Side-chain swaps in a nanobody against a bacterial acetyltransferase

The target was the [ribosomal protein bS18]-alanine N-acetyltransferase from Erysipelotrichales: MLRKMEERDIQAVLEIEELCFTSRWSETMLRYEMSENEFASFYVYEAANEIVGFIDFWITFEECQLAQIAVHPSHRRKGIADLMMQKMESIANQEGCERITLEVRVSNTAARSLYAHYDYMELNIRKGYYSDNGEDALVMCKALGGGNA

The starting binder was a 124-residue nanobody: EVQLVESGGGVVQPGGSLRLSCAASGFTSGFLVEYWYRQAAGIERELIASIYIGGGTDYADSVKGRFTISRDNSENTMYLQMNSLRAEDTGLYYCVKVYPGLALGDGGGLAIHWGQGTLVTVSS

The predicted pose of the binder on its target:
């Protein structure tokens, strides 16, 4: 079940951060994001009273930016990422966003293929984006509704 | 690649003011948070100020009311205005810029970039 993140979820989210990321968000960052960042939408996926995934995205006027998405390694390939991506797109459309953007490692061909399946297209390269190994990020973008230009 | 260049450090009298700048190049948007850290000789780095993408700020107790973090998005530059400087503010000041690390499945995490530091000396 997908719901907004609450303070009680912080430790579970930090555990998933540690399992999924080498350079993870701190507790202070998470607390700010859920309580103080008015642009952020932070959702958790709960199954059998356990948090097994989360998605965090920012909406600023016409733009939605995917900030984080993670699924607990033991719950992957169960459609959880699909549901979280669909929720983000639904909210972005409802808020009148014209596009969603994200960054992904150029070497992560599996994730790039997944985002292409959701109709995200390659936009440009951000050189040296990932500080752990100096890897470039591919910026991908999905146009929503279009309309207003 | 992302490069961070601090400037504005120098020697100042107690009670004086300095304005530090951190200019970023490489790309200009999409950051999560920027920080100022400082390090005095023989001490671990101290986080002193934060500014988040939404404009929210936070400060260490040691600098609250005296230091102000701000940002000029058009110049991709962060500032630290330091007023009422004290001898204990002496140290090397670093800017840090943190970007979301987006990975579905494996790896990624935050992309964290550090500047080289600018020296502030408050001499009595």
């Amino acid at each position: 079940m997908l719901r907004k993140m609450e303070e009680r979820d912080i430790q579970a989210v930090l555990e998933i951060e540690e399992l999924c990321f080498t350079s993870r968000w701190s507790e202070t960052m998470l607390r700010y994001e859920m309580s103080e960042n008015e642009f952020a939408s932070f959702y958790v996926y709960e199954a059998a009273n356990e948090i097994v995934g989360f998605i965090d995205f920012w909406i600023t006027f016409e733009e939605c930016q995917l900030a984080q998405i993670a699924v607990h390694p033991s719950h992957r390939r169960k459609g959880i990422a699909d549901l979280m991506m669909q929720k983000m797109e639904s909210i972005a459309n409802q808020e009148g966003c014209e596009r969603i953007t994200l960054e992904v490692r150029v070497s992560n061909t599996a994730a790039r293929s997944l985002y292409a399946h959701y109709d995200y297209m390659e936009l440009n390269i951000r050189k040296g984006y990932y500080s752990d190994n100096g890897e470039d990020a591919l910026v991908m973008c999905k146009a929503l509704g279009g309309g207003n230009a | 690649e992302v490069q961070l260049v601090e400037s504005g450090g120098g020697v100042v009298q107690p009670g004086g003011s300095l304005r530090l700048s951190c200019a970023a190049s490489g790309f200009t948007s999409g950051f999560l948070v920027e920080y100022w850290y400082r390090q005095a000789a023989g001490i671990e780095r101290e986080l002193i100020a934060s500014i988040y993408i939404g404009g929210g700020t936070d400060y260490a107790d040691s600098v609250k009311g005296r230091f102000t973090i701000s940002r000029d998005n058009s110049e991709n530059t962060m500032y630290l205005q330091m007023n009422s400087l004290r001898a204990e503010d002496t140290g090397l000041y670093y800017c840090v810029k943190v970007y979301p690390g987006l990975a579905l499945g494996d790896g990624g995490g935050l992309a964290i970039h550090w500047g080289q530091g600018t020296l502030v000396t408050v001499s009595s």

The site spanned a target loop around Ser23 and Trp25, strands carrying Trp58 and Ile69, and another loop around Tyr129. The nanobody's third binding loop, CDR3, reached all these regions, while CDR1 and CDR2 met the target around Trp58, Met29 and Tyr32. Numbering is sequential along each chain, with no antibody scheme applied.

All structures and outcomes here came from computational predictions of the interface, and none was measured. Each variant was built on the best design so far, called the template, and compared with it.

1. The first variant combined L32I in CDR1 with P100Q in CDR3. Leu32 had rested against the target's Trp25, Met29 and Trp58, while Pro100 touched Trp58 and Ala67 and hydrogen-bonded through its backbone to Tyr129. What the pair did to predicted binding was weaken it, and neither swap was kept. The variant could not be placed reliably on the target. Reshaping the leucine or losing the rigid proline may have disturbed the fit around Trp58, but their effects could not be separated.

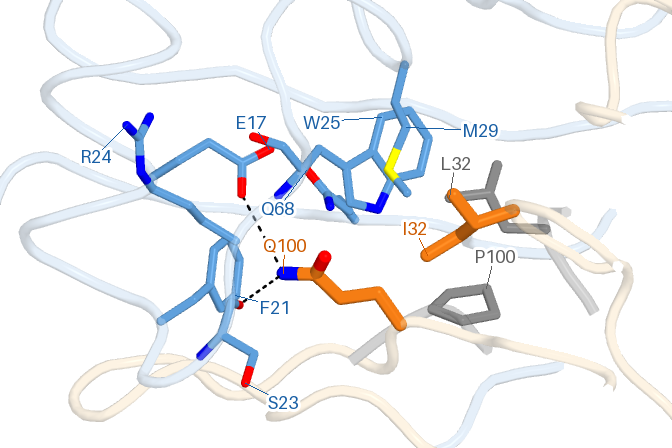
L32I and P100Q near target Trp25, Met29 and Gln68, with old side chains in gray, new ones in orange and target residues in blue. The close-ups each come from a single predicted structure, whose polar contacts are dashed; the discussion ignores those that don't recur across predictions.

2. I112G removed the side chain from a CDR3 residue whose backbone hydrogen-bonded to target Ser131. This variant was predicted to associate less readily than the template and was dropped. Its bound position was uncertain. Glycine can make the same backbone bond, so the contact alone did not explain the loss, though a floppier loop might.

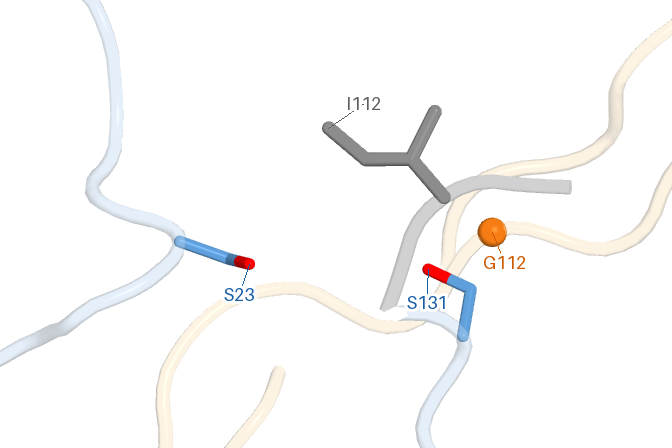
I112G beside target Ser23 and Ser131.

3. Here I53F was examined, at a CDR2 position that leaned on target Trp58. Predicted binding was enhanced by it, and the variant became the template. Phe53 kept the Trp58 contact and also reached the target's Phe39 and Thr60, while binder Gly108 gained a backbone-to-backbone hydrogen bond with target Thr22. The broad ring probably covered this aromatic patch more fully than isoleucine could.

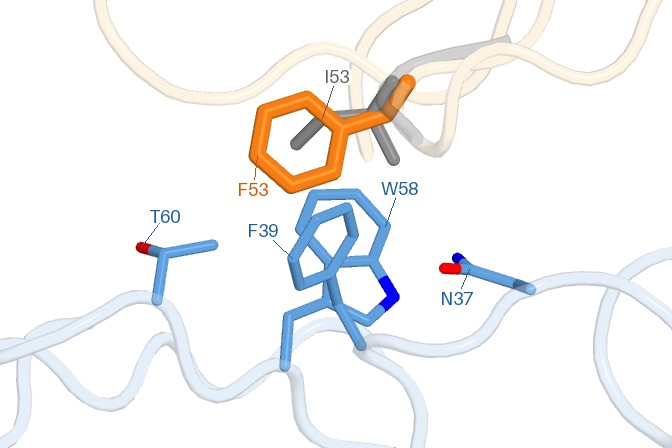
I53F among target Asn37, Phe39, Trp58 and Thr60.

4. L110S and I112R were made together in CDR3. Leu110 had paired its backbone with target Ser23 and lain against Ser23, Arg24, Trp25 and Met29, while Ile112 had its backbone bond to target Ser131. The effect on modelled binding was to weaken it, so the template stood. Ser110 hydrogen-bonded to Ser23 but lost the leucine's packing, and Arg112 kept the Ser131 bond. Elsewhere, binder Tyr52 gained contact with Met29 and binder Gly108 lost its bond to Thr22. The missing packing was a plausible cause, although this variant alone could not show it.

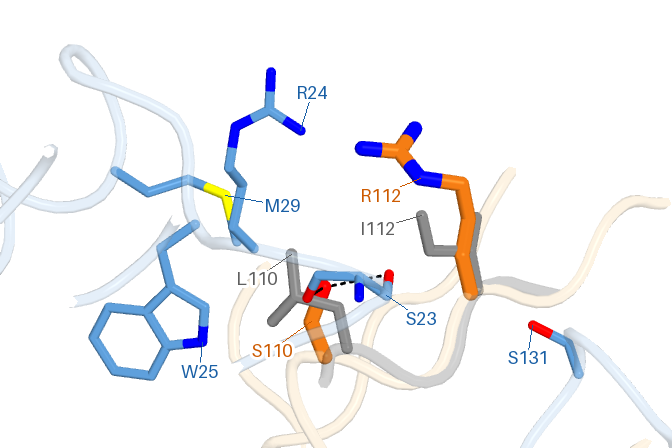
L110S and I112R with target Ser23, Arg24, Trp25, Met29 and Ser131.

5. L110S was then tried alone, again replacing the leucine that lay along target Ser23, Arg24, Trp25 and Met29. The variant was expected to bind less readily than the template and was set aside. No dependable bound arrangement emerged, but the serine was enough to hurt the prediction without Arg112. A small polar side chain probably could not replace leucine's nonpolar surface.

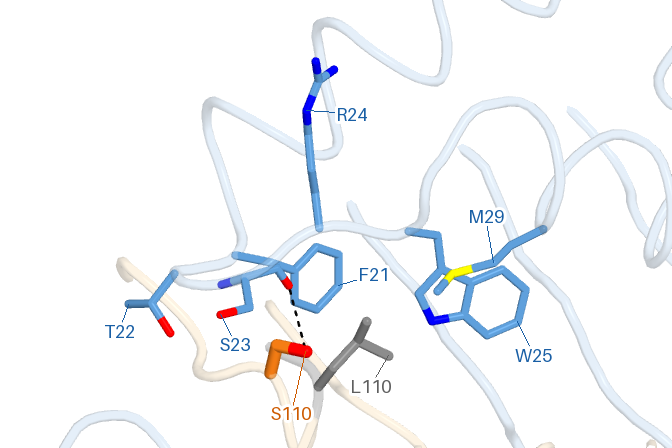
L110S beside the target loop from Phe21 to Trp25, along with Met29.

6. L110D put a negative charge in place of the same leucine, next to target Trp25 and Met29. Computed binding was greatly diminished by it, and Leu110 stayed. The new contacts were too uncertain to describe. Aspartate is costly to strip of water, which may explain why it fared even worse than serine beside these nonpolar groups.

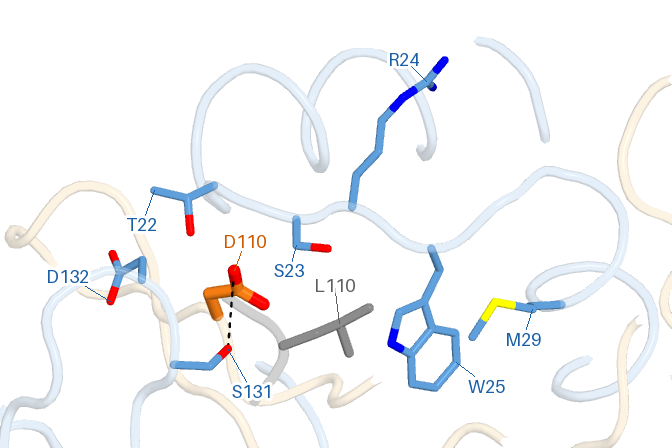
L110D with target Ser23, Arg24, Trp25, Met29 and Asp132.

7. I112D brought an acid to the CDR3 position whose backbone bonded to target Ser131. What this did to predicted binding was weaken it, and the swap was discarded. The model gave no trustworthy placement. With both glycine and aspartate falling short, isoleucine's branched bulk may have been helping to shape the loop, even though its only target contact ran through the backbone.

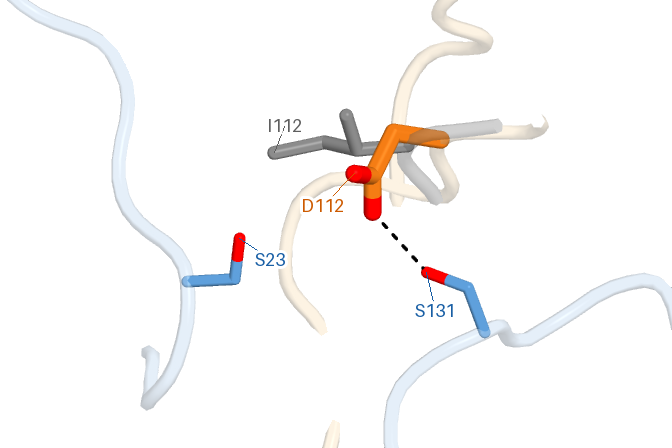
I112D beside target Ser23 and Ser131.

8. F27V shrank a CDR1 side chain that sat against the target's Arg126 and Tyr129. The variant was predicted to associate about as readily as the template, which was retained. Val27 touched both residues too, suggesting that a ring was not essential here. Some contacts lapsed elsewhere at no clear cost: binder Leu32 with target Trp58, binder Leu104 with target Tyr115, and binder Gly108 with target Thr22.

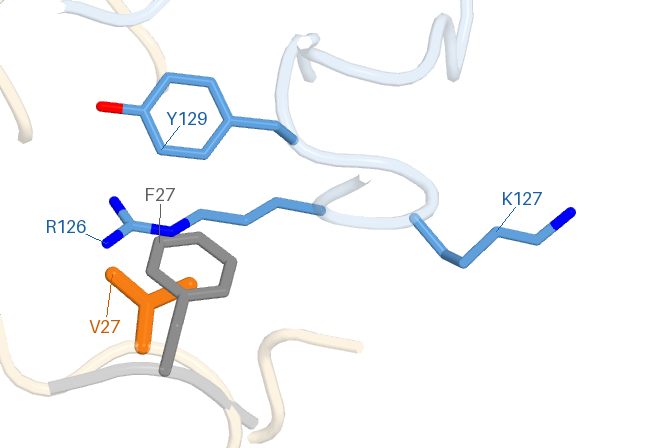
F27V near target Arg126, Lys127 and Tyr129.

9. Here A111P was examined, changing a CDR3 alanine that touched target Tyr129 and Tyr130. Predicted binding was greatly enhanced, and Pro111 joined Phe53 in the template. The proline touched the same tyrosines, and the gains appeared elsewhere in the loop. Binder Gly101 and Leu102 paired their backbones with target Ala67 and Ile69, respectively, and Gly101 also bonded to Tyr130. Binder Leu104 lost contact with target Tyr115, and binder Leu110 gave up a hydrogen bond to Ser23 while keeping its backbone pairing. Proline restricts backbone rotation, so it probably held CDR3 in a shape that suited the target's strand.

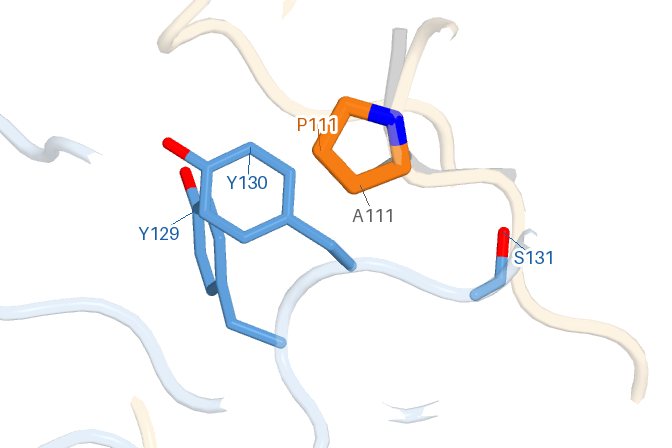
A111P with target Tyr129, Tyr130 and Ser131.

10. G109H added a ring to a CDR3 glycine whose backbone hydrogen-bonded to the target's Thr22, Arg105 and Asp132. Its effect on computed binding was to weaken it, and the glycine stayed. His109 bonded to Thr22 and touched target Ser23 and Asp132, but the glycine's backbone bonds were gone. Binder Asp106 also lost its packing against target Phe21 and Arg105, and binder Leu104 left target Val71, although binder Leu32 picked up Met29. The added bulk likely displaced a closely fitted stretch of loop.

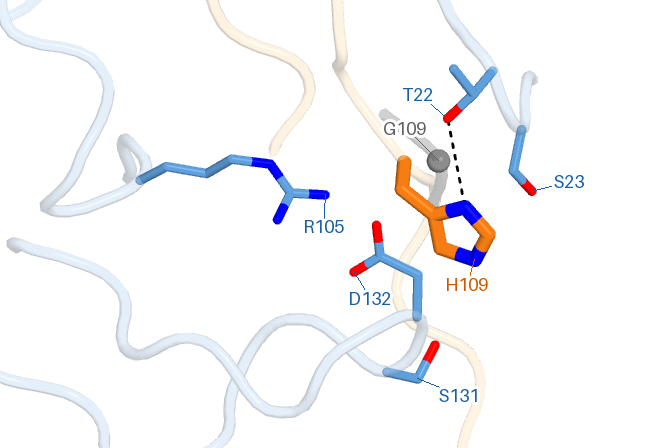
G109H among target Thr22, Ser23, Arg105 and Asp132.

11. The next variant paired the reversion F53I with G109D. Phe53 had covered target Phe39, Trp58 and Thr60, and Gly109 had bonded to target Thr22, Arg105 and Asp132. The variant was predicted to associate far less readily than the template, and both swaps were dropped. Ile53 reached only Trp58. Asp109 hydrogen-bonded to target Ser23, Ser131 and Asp132, but brought its negative charge close to that of Asp132. Among other shifts, binder Gly101 lost its bonds to target Ala67 and Tyr130. Reduced aromatic contact and charge repulsion may both have contributed.

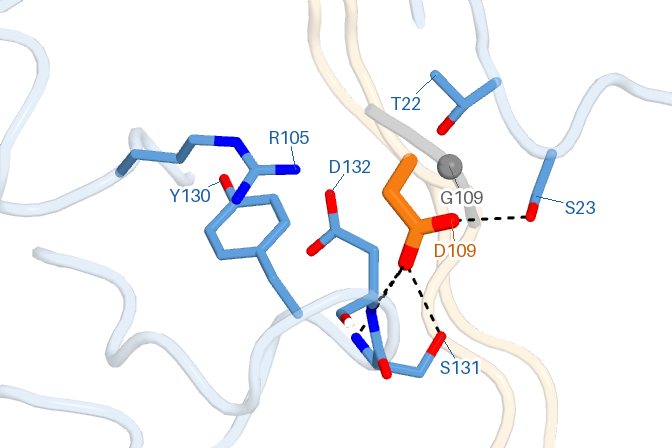
G109D among target Thr22, Ser23, Arg105, Ser131 and Asp132.

12. S29N enlarged a CDR1 serine that hydrogen-bonded to target Arg126. Modelled binding was sharply diminished by it, so Ser29 remained. Asn29 found no consistent partner on the target, and binder Gly108 lost a hydrogen bond to target Thr22. Both side chains are polar, so the difference was probably geometric, with the short hydroxyl fitting where the longer amide did not.

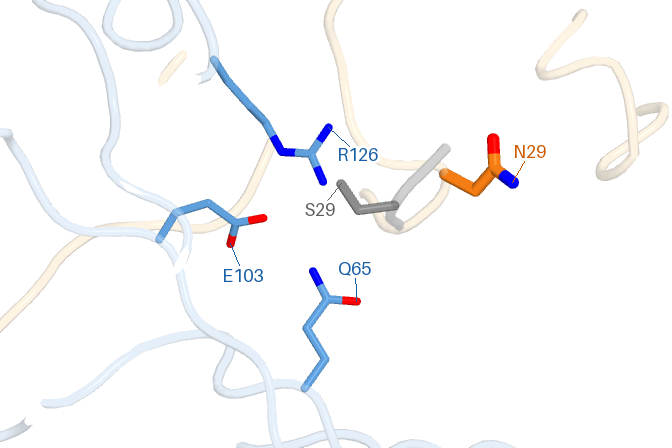
S29N near target Gln65, Glu103 and Arg126.

13. G108K placed a long, positive side chain on the CDR3 glycine that paired its backbone with target Thr22. What it did to predicted binding was weaken it, and it was not carried forward. Lys108 kept the backbone pairing but lay against target Arg105, another positive charge. Binder Asp106 lost its packing against target Phe21 and Arg105, and binder Leu104 lost a backbone bond to target Asn108. Repulsion and crowding were both plausible causes.

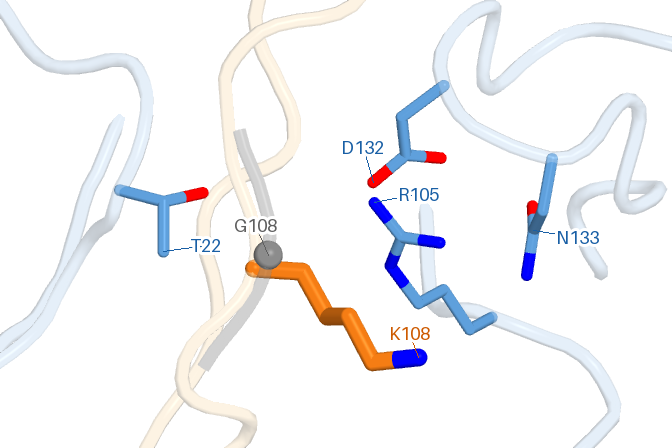
G108K with target Thr22, Arg105, Asp132 and Asn133.

14. L104Q put a polar amide in place of a CDR3 leucine that nestled against target Val71 and Ala81 and bonded through its backbone to target Asn108. The variant was expected to associate far less readily than the template and was rejected. Its placement on the target was unresolved. Glutamine is close to leucine in size, so the likely problem was an amide left without partners in nonpolar surroundings.

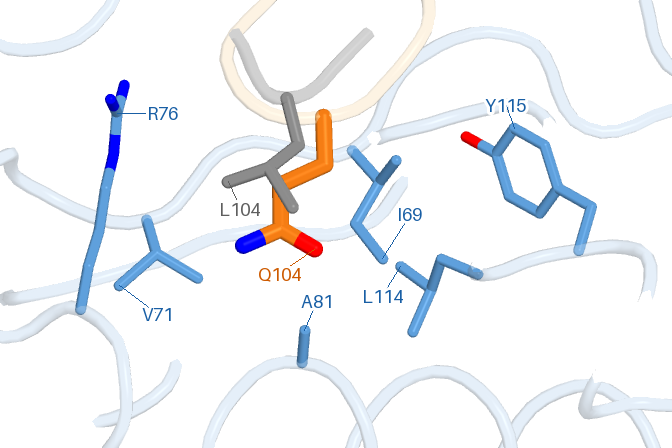
L104Q among target Ile69, Val71, Ala81, Leu114 and Tyr115.

15. Here G30R and F31T were examined together in CDR1. Gly30 had made a backbone hydrogen bond to target Gln65, and Phe31 only grazed target Trp58. Predicted binding was enhanced by the pair, and both entered the template. Arg30 gave up the Gln65 bond, lay along target Trp58 and Thr60, hydrogen-bonded to Thr60 and formed a salt bridge with target Glu63. Thr31 still only brushed Trp58. Binder Glu1 gained a backbone pairing with target Lys127, while binder Phe53 lost contact with Thr60. Arginine's reach and charge seemed well suited to this strand surface, but neither swap was tested alone, so the credit belonged to the pair.

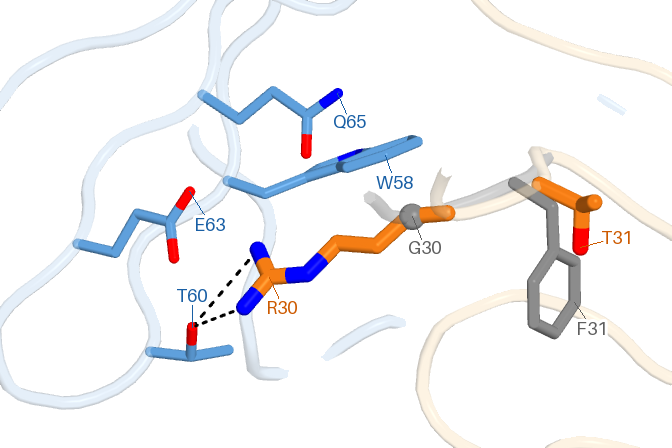
G30R and F31T with target Trp58, Thr60, Glu63 and Gln65.

The best design overall carried G30R, F31T, I53F and A111P. Its interface was modelled with confidence, and it was predicted to bind far better than the starting nanobody.

Its sequence was: EVQLVESGGGVVQPGGSLRLSCAASGFTSRTLVEYWYRQAAGIERELIASIYFGGGTDYADSVKGRFTISRDNSENTMYLQMNSLRAEDTGLYYCVKVYPGLALGDGGGLPIHWGQGTLVTVSS

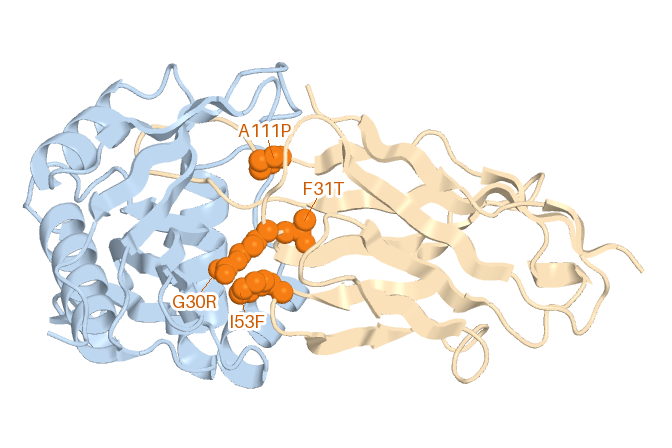
The whole final complex, with the target in pale blue, the binder in pale orange and the side chains that differ from the start as orange spheres.

Against this target, the predictions favored a CDR3 that combined backbone hydrogen bonds with nonpolar anchors. Binder Leu104 sat by target Val71 and Ala81, and binder Leu110 lay along the target's Trp25 loop. Proline at binder position 111 gave the largest predicted gain, apparently by organizing the loop. Isoleucine was preferred to glycine or aspartate at 112, and glycine did best of the residues tried at 108 and 109.

Outside CDR3, they favored an aromatic ring at binder position 53 against target Phe39 and Trp58, and a small hydroxyl at 29 beside target Arg126. They also favored arginine at 30, within reach of target Glu63, together with threonine at 31. Position 27 accepted either phenylalanine or valine. They disfavored polar replacements for the CDR3 leucine anchors, a longer amide at 29, and added bulk at 108 or 109, including a positive charge beside target Arg105 or a negative one beside target Asp132.